# Designing a minibinder for a Flavobacteriaceae outer membrane protein

The target is an outer membrane protein beta-barrel domain-containing protein from Flavobacteriaceae.

Target sequence: MRKVLLIAVLALFGFSVNAQEGFKIGVLAGLPVGDAADFSSFNLGLDVVYHWGVSDSFGLGVATGFTNTFGKEMTFNDGGSSIAIDAEDVQFLPIAASGRVMVTEELSLGADLGYAVGINEFNDGGFYYRPIIGYNVGEKTELNFSYSGVSLDGGSWSTINLGVLFTL

Starting binder: NEYEFVPPWGGKVTVEIIPLDDDDDDDDPPPFKITITISPGLKGIRKTKKFIERLVRFFADHFDFNEDDVLEVIEEYLA

Modelled complex:
């Protein structure tokens, strides 16, 4: 009985050193594309992810976080007077299933799929999808590139992002 | 002064008009600052896009506008 418990505990810690497994926190920065590009200039986000090591090359888990896409401002001046047109920021809190598959020792392909909760006014959110390419640096760091999309009734909210995830 | 418009496609448009001090002693009208804040209605994202594009074109092409012209254009473009 004690040896089985030790093996189970060591297996859990063994999975925690797997690049696909563990609690991960990161940030992302990117650019709006498509419909979002006309309102907004820049995207910043926070990633919070937990993956279970399903195998040595495959992790599955959950992702959440927060994104803020900064609205554009345009200014027109005439003889000391000014007019500014300012679009408000668009904010989401994604709640998603998250996966990674290692295609080499460092390179991964993955995706987050779920729902993005709209945070700002007049934002009902929508279906959330984020294909991700990751590159592991050492045991605890993933550099990634992703396309994030939120399906909306009248269009989509899409960004391309560079990010980093740190395994804690 | 602050004005609020509700587009038919959702969202909100807020217009804030701030008259600025004119230290000149002449009879010219005082300058102003107008801030048009658009809270995009994501259900009507493409109509909001078109509205912003029309506003940008209007202000890029016009000289010598006043606050009443701005409010009238906003009402026209939201119709």
């Amino acid at each position: 009985m004690r040896k089985v418990l030790l093996i189970a505990v060591l297996a859990l810690f063994g999975f925690s050193v797997n690049a696909q497994e563990g609690f991960k926190i990161g940030v992302l920065a990117g650019l709006p594309v498509g419909d979002a590009a006309d309102f907004s200039s820049f995207n910043l986000g926070l990633d919070v992810v937990y993956h279970w090591g399903v195998s040595d090359s495959f992790g599955l888990g959950v992702a959440t976080g927060f994104t803020n896409t900064f609205g554009k401002e345009m200014t027109f001046n005439d003889g000391g007077s000014s007019i500014a047109i300012d679009a408000e920021d668009v904010q989401f809190l994604p709640i998603a299933a998250s996966g990674r598959v290692m295609v080499t020792e460092e390179l991964s392909l993955g995706a987050d799929l779920g729902y993005a909760v709209g945070i700002n006014e007049f934002n009902d959110g929508g279906f959330y999808y984020r294909p991700i390419i990751g590159y592991n640096v050492g045991e605890k760091t993933e550099l990634n590139f992703s396309y994030s999309g939120v399906s909306l009734d009248g269009g989509s909210w899409s960004t391309i992002n560079l990010g980093v995830l740190f395994t804690l | 002064n602050e004005y609020e418009f509700v587009p038919p496609w959702g969202g909100k448009v807020t217009v804030e008009i701030i008259p600025l001090d004119d230290d000149d002693d002449d009879d010219d009208p005082p300058p102003f600052k107008i801030t048009i804040t658009i809270s995009p209605g994501l259900k009507g994202i493409r109509k909001t896009k078109k509205f912003i594009e029309r506003l940008v074109r209007f202000f890029a092409d016009h000289f010598d506008f006043n606050e009443d012209d701005v409010l009238e254009v906003i009402e026209e473009y939201l119709a």

All structures here are computer models, and every effect on binding is predicted by scoring them rather than measured.

## The binder's third strand and neighboring helix

The first step, G11→F/F32→Q/G41→M, scores far below the starting design. Binder Q32 keeps the backbone hydrogen bonds to target S81 and S82 but loses the ring's contact with S81. M41 settles against target F122, while neighboring L42 loses its backbone bond to that residue, and F11 only grazes it. Either loss could matter.

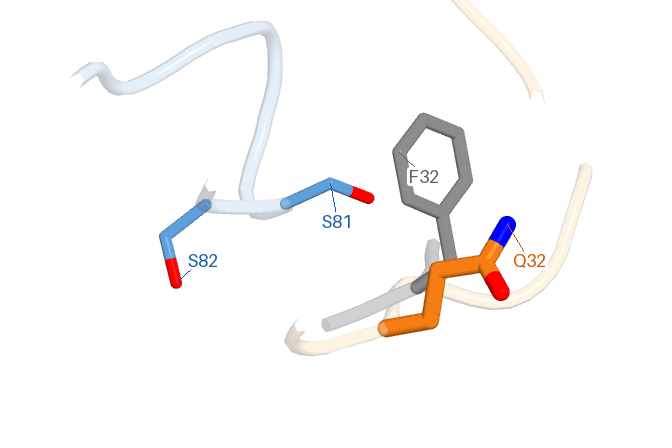
F32→Q beside target S81 and S82, with the old side chain gray, the new one orange and target residues blue. Throughout, dashed lines are the polar contacts of just the one model drawn; the description keeps to bonds found in a majority of the models.

The calculation disfavors S39→A/L55→N. Alanine still touches target F122 but has no hydroxyl to bond with target E88. In the helix, N55 gives up a faint contact with target I85, and binder V56 and F59 lose target M74 and F76, respectively, suggesting a loosened hydrophobic patch.

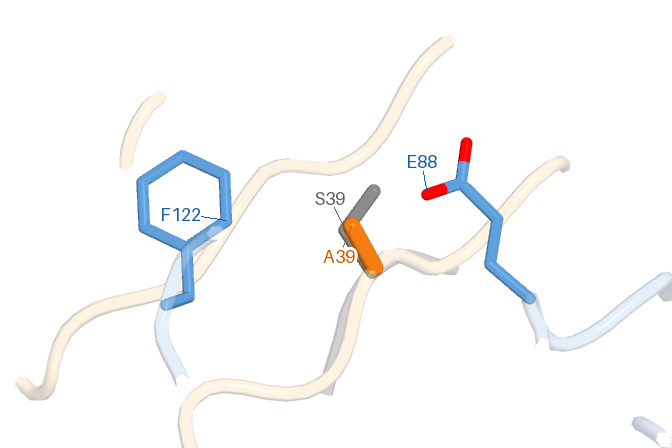
S39→A near target E88 and F122.

S39→R/T48→D/L55→M falls far below the start in score. The model cannot place this binder reliably, so there are no new contacts to read. Putting a charge where binder T48 meets the ring of target F39 is one plausible problem.

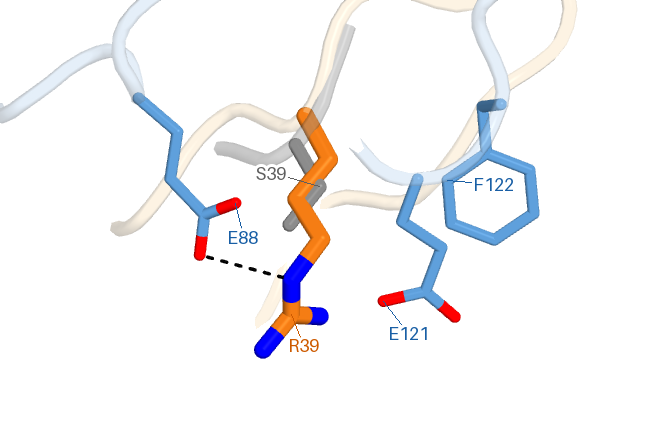
S39→R with target E88, E121 and F122.

I34→N/F59→I is strongly disfavored. Binder N34 preserves the strand pairing with target S82 and A84, but trades hydrophobic contact with I83 for a hydrogen bond to the S82 backbone. Binder F59 spans target F76, I83 and I85, whereas isoleucine reaches only I83. Together, the edits probably leave this greasy surface poorly covered.

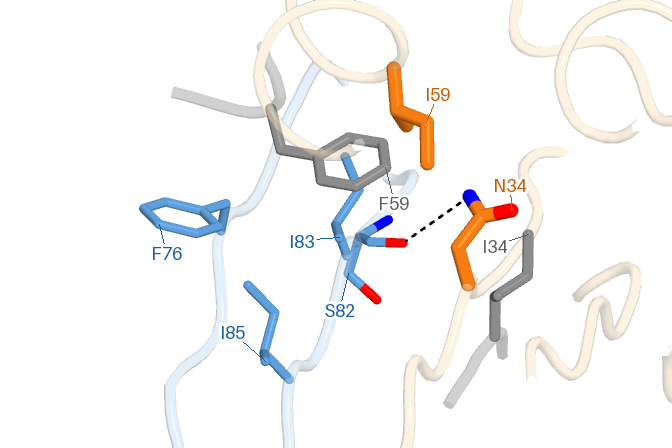
I34→N/F59→I among target F76, S82, I83 and I85.

## The acidic helix and the E121–F122 loop of the target

With I45→F/K49→L, the design scores below the start. Binder F45 keeps target W157 and gains L152, but leaves D35 and F39. Binder L49 touches target D35, yet cannot replace the lysine's salt bridge to D38 and also leaves F39. Both edits thus weaken contact with the target's short acidic helix.

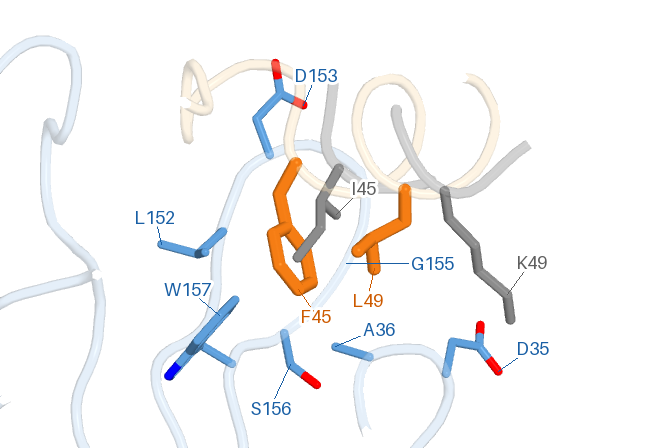
I45→F/K49→L with target D35, A36, L152, D153 and G155 to W157.

The calculation heavily disfavors K12→D/I34→K, and no dependable complex emerges. Binder K12 forms a salt bridge with target E121, which aspartate would be expected to repel, while K34 would bring a charge toward hydrophobic target I83. Either could be responsible.

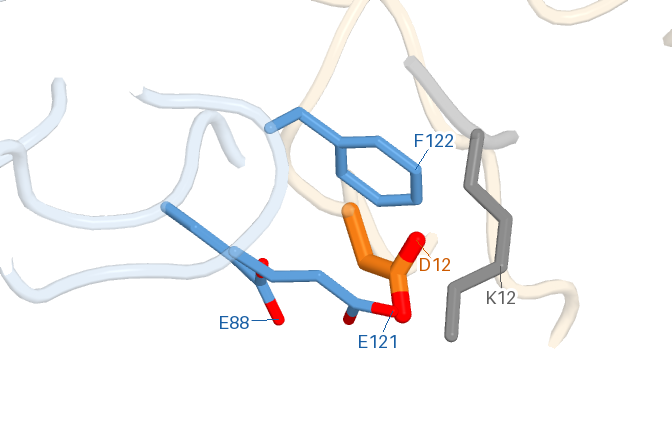
K12→D, laid onto the earlier design's pose, with target E88, E121 and F122.

I34→A/S39→V scores above the start and becomes the current lead. Binder A34 keeps its backbone pairing and releases target I83, which binder F32 now contacts. V39 exchanges the serine's hydrogen bond for packing against target E88, E121 and F122. Binder P40 and A60 also pick up target F39 and F76, respectively. The two sides may simply nest better, though neither edit can take the credit alone.

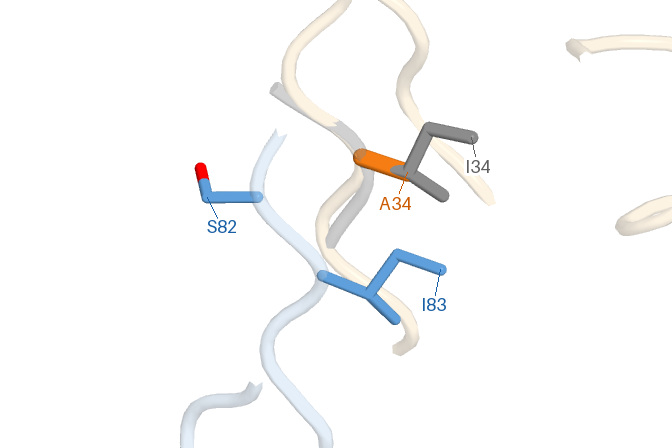
I34→A beside target S82 and I83.

## Side chains along the paired strand

F32→S/V39→H scores far below the current lead. Binder S32 retains the backbone bonds but loses the ring's contacts with target S81 and I83. H39 still meets target E88 and F122, though not E121. Strand pairing alone seems insufficient without side chains that fit around it.

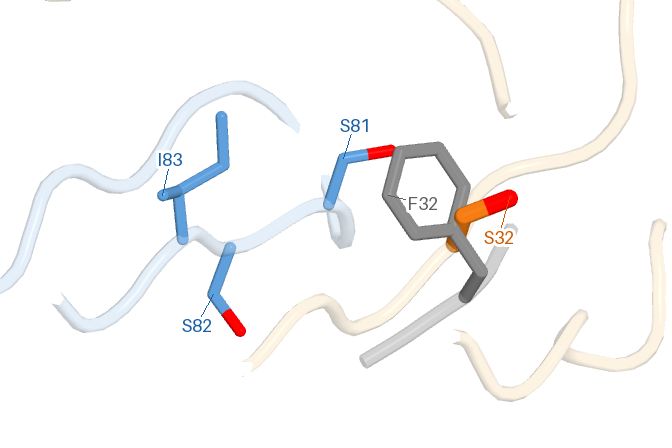
F32→S with target S81, S82 and I83.

V39→S/K49→L is also strongly disfavored. Serine regains its hydrogen bond to target E88, but the valine's broader packing goes, as does the backbone bond from binder L42 to target F122. Binder L49 lies against target D38 and F39 without a salt bridge, so preserving contact there does not rescue this pair.

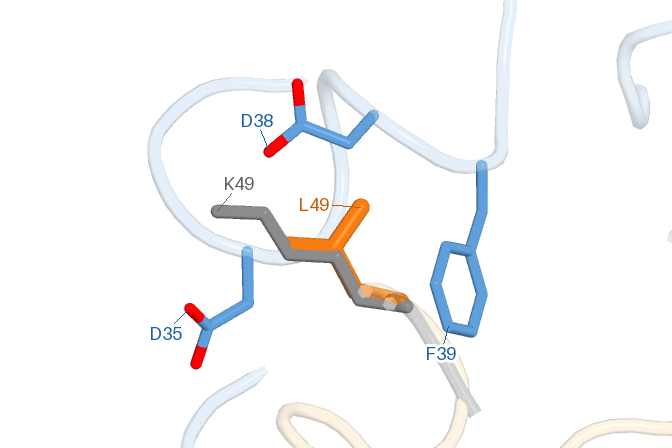
K49→L facing target D35, D38 and F39.

## The binder's loops and the hydrophobic patches

L42→I/F63→W comes in below the current lead. Binder I42 holds on to target F122, N123 and L152 but no longer reaches W157, perhaps because isoleucine branches closer to the backbone. W63, like the phenylalanine before it, only brushes target D78.

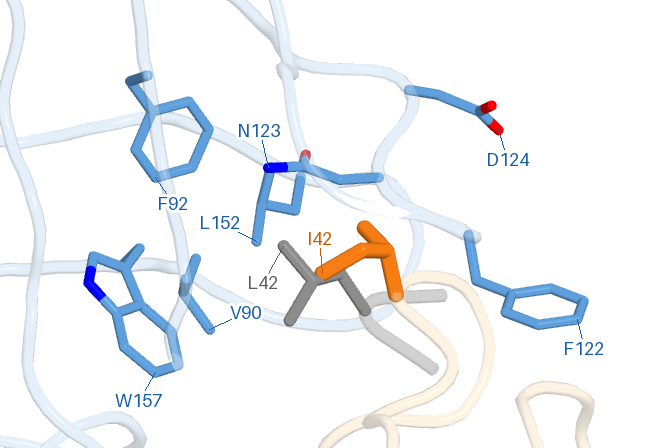
L42→I amid target V90, F92, F122 to D124, L152 and W157.

The calculation disfavors A34→G/F59→E/F65→L. Binder G34 keeps the strand pairing, although glycine generally makes a strand less stable. E59 loses target I85 and sets a carboxylate against F76 and I83, a likely cost. Binder L65 makes a backbone hydrogen bond to target D78 but gives up the ring's packing against D78 and I83.

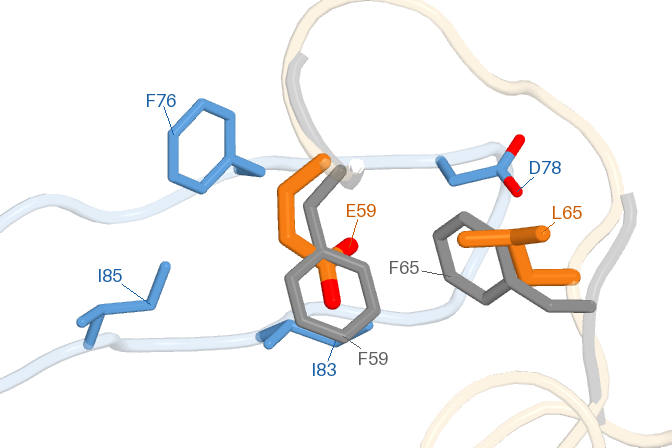
F59→E/F65→L with target F76, D78, I83 and I85.

For P31→I/A34→N/V39→I, the score drops far below that of the current lead. Binder N34 pairs with target S82 but no longer A84, and neither new isoleucine holds a lasting contact. The strand appears to have partly peeled away, though the contacts do not reveal which edit causes this.

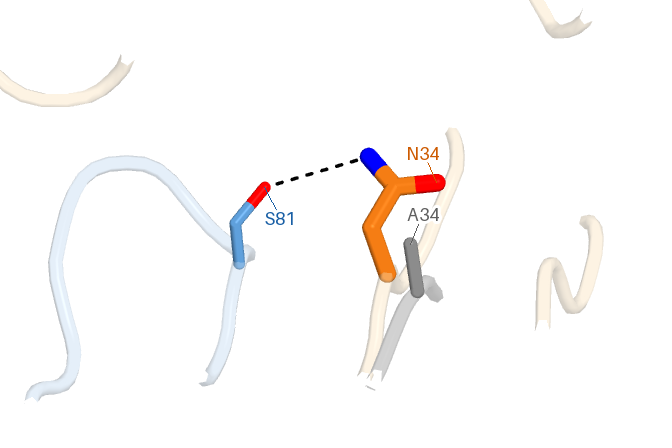
A34→N near target S81, with the old binder laid onto the new pose.

L20→Q/P40→A/L42→E is disfavored. Binder Q20 loses only a marginal contact, and A40 still touches target F39. E42 gains hydrogen bonds but abandons target W157 and brings negative charge close to D124 and D153. The salt bridge from binder K43 to target D124 also disappears, so an acid seems poorly suited here.

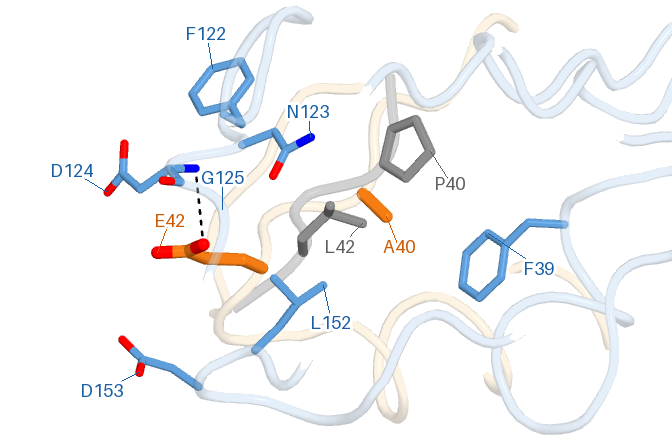
L42→E/P40→A with target F39, F122 to G125, L152 and D153.

K12→R/K33→R/L42→M is favored by the calculation and takes over as the current lead. Binder R12 maintains the contacts with target E121 and F122, and R33 hardly engages the target. M42 keeps target N123 and W157, releases L152, and adds packing against V90 and F122, which may reflect methionine's flexibility. Binder K49 also gains a salt bridge to target D35. The improvement belongs to the three edits together.

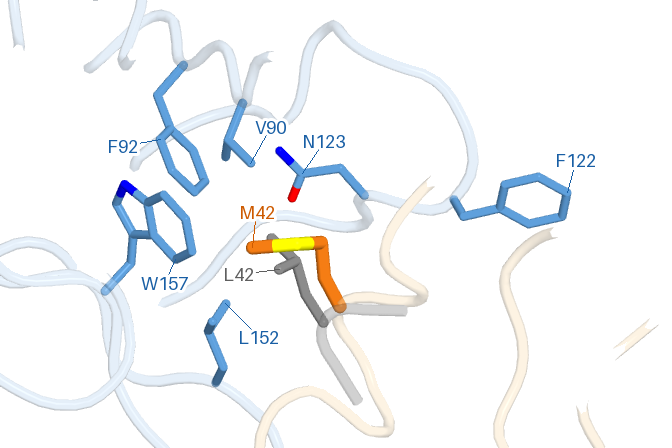
L42→M surrounded by target V90, F92, F122, N123, L152 and W157.

## Binder position 49 and the flanking strand

I38→V/K49→F scores far below the current lead. Neither new residue stays in touch with the target, so binder position 38 loses its backbone pairing with target D86 and E88, and position 49 its salt bridges to D35 and D38. Valine normally suits a strand, and the contacts alone do not explain so broad a disruption.

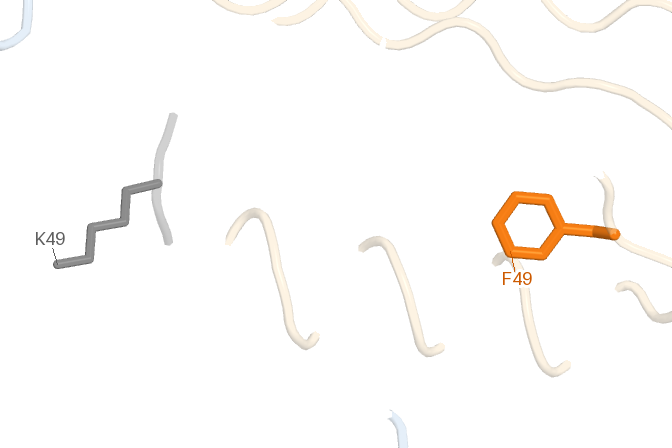
K49→F, with the old binder laid onto the new pose and no target residue close enough to draw.

The calculation disfavors F32→R/K49→F/F63→W. This time binder F49 does lie against the target, at D35, A36, F39 and W157, but it cannot form salt bridges, and binder P40, I45 and T48 all lose target F39. R32 keeps its backbone bonds without packing against target S81, and W63 remains peripheral. The new aromatic contacts apparently fail to repay these losses.

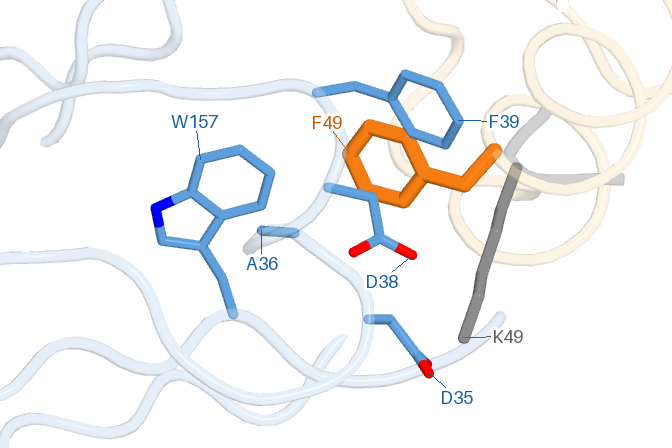
K49→F with target D35, A36, D38, F39 and W157.

## What the target wants from a binder

The best design carries K12→R/K33→R/I34→A/S39→V/L42→M. It scores far above the start, with a confidently predicted interface.

Final binder: NEYEFVPPWGGRVTVEIIPLDDDDDDDDPPPFRATITIVPGMKGIRKTKKFIERLVRFFADHFDFNEDDVLEVIEEYLA

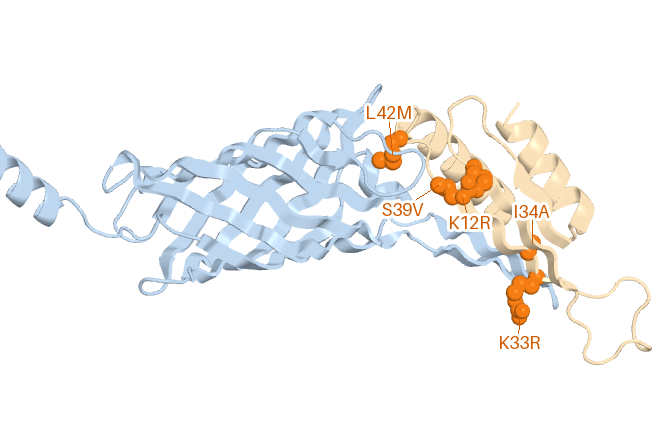
The final complex, with the target pale blue, the binder pale orange and side chains that differ from the start as orange spheres.

The predictions favor a binder strand whose positions 32, 34, 36 and 38 pair through their backbones with the target's S81–E88 stretch. Along it, they favor phenylalanine at 32, alanine at 34 together with valine at 39, and retained isoleucines at 36 and 38. Binder position 42 appears to need a hydrophobic side chain that reaches target W157, as leucine and methionine do. Binder F59 and F65 cover the patch around target I83, while P40, I45, T48 and I52 gather around target F39.

The favored charges complement the target's acids: binder R12 with E121, K43 with D124, R46 with D35, and K49 with D35 and D38. Every design that replaces K49 with a hydrophobic residue scores lower.

The calculations argue against acids at binder positions 12, 42, 48 and 59, polar replacements at 32 and 34, and side chains larger than valine at 39. Because every step combines edits, these preferences remain inferences about predicted binding.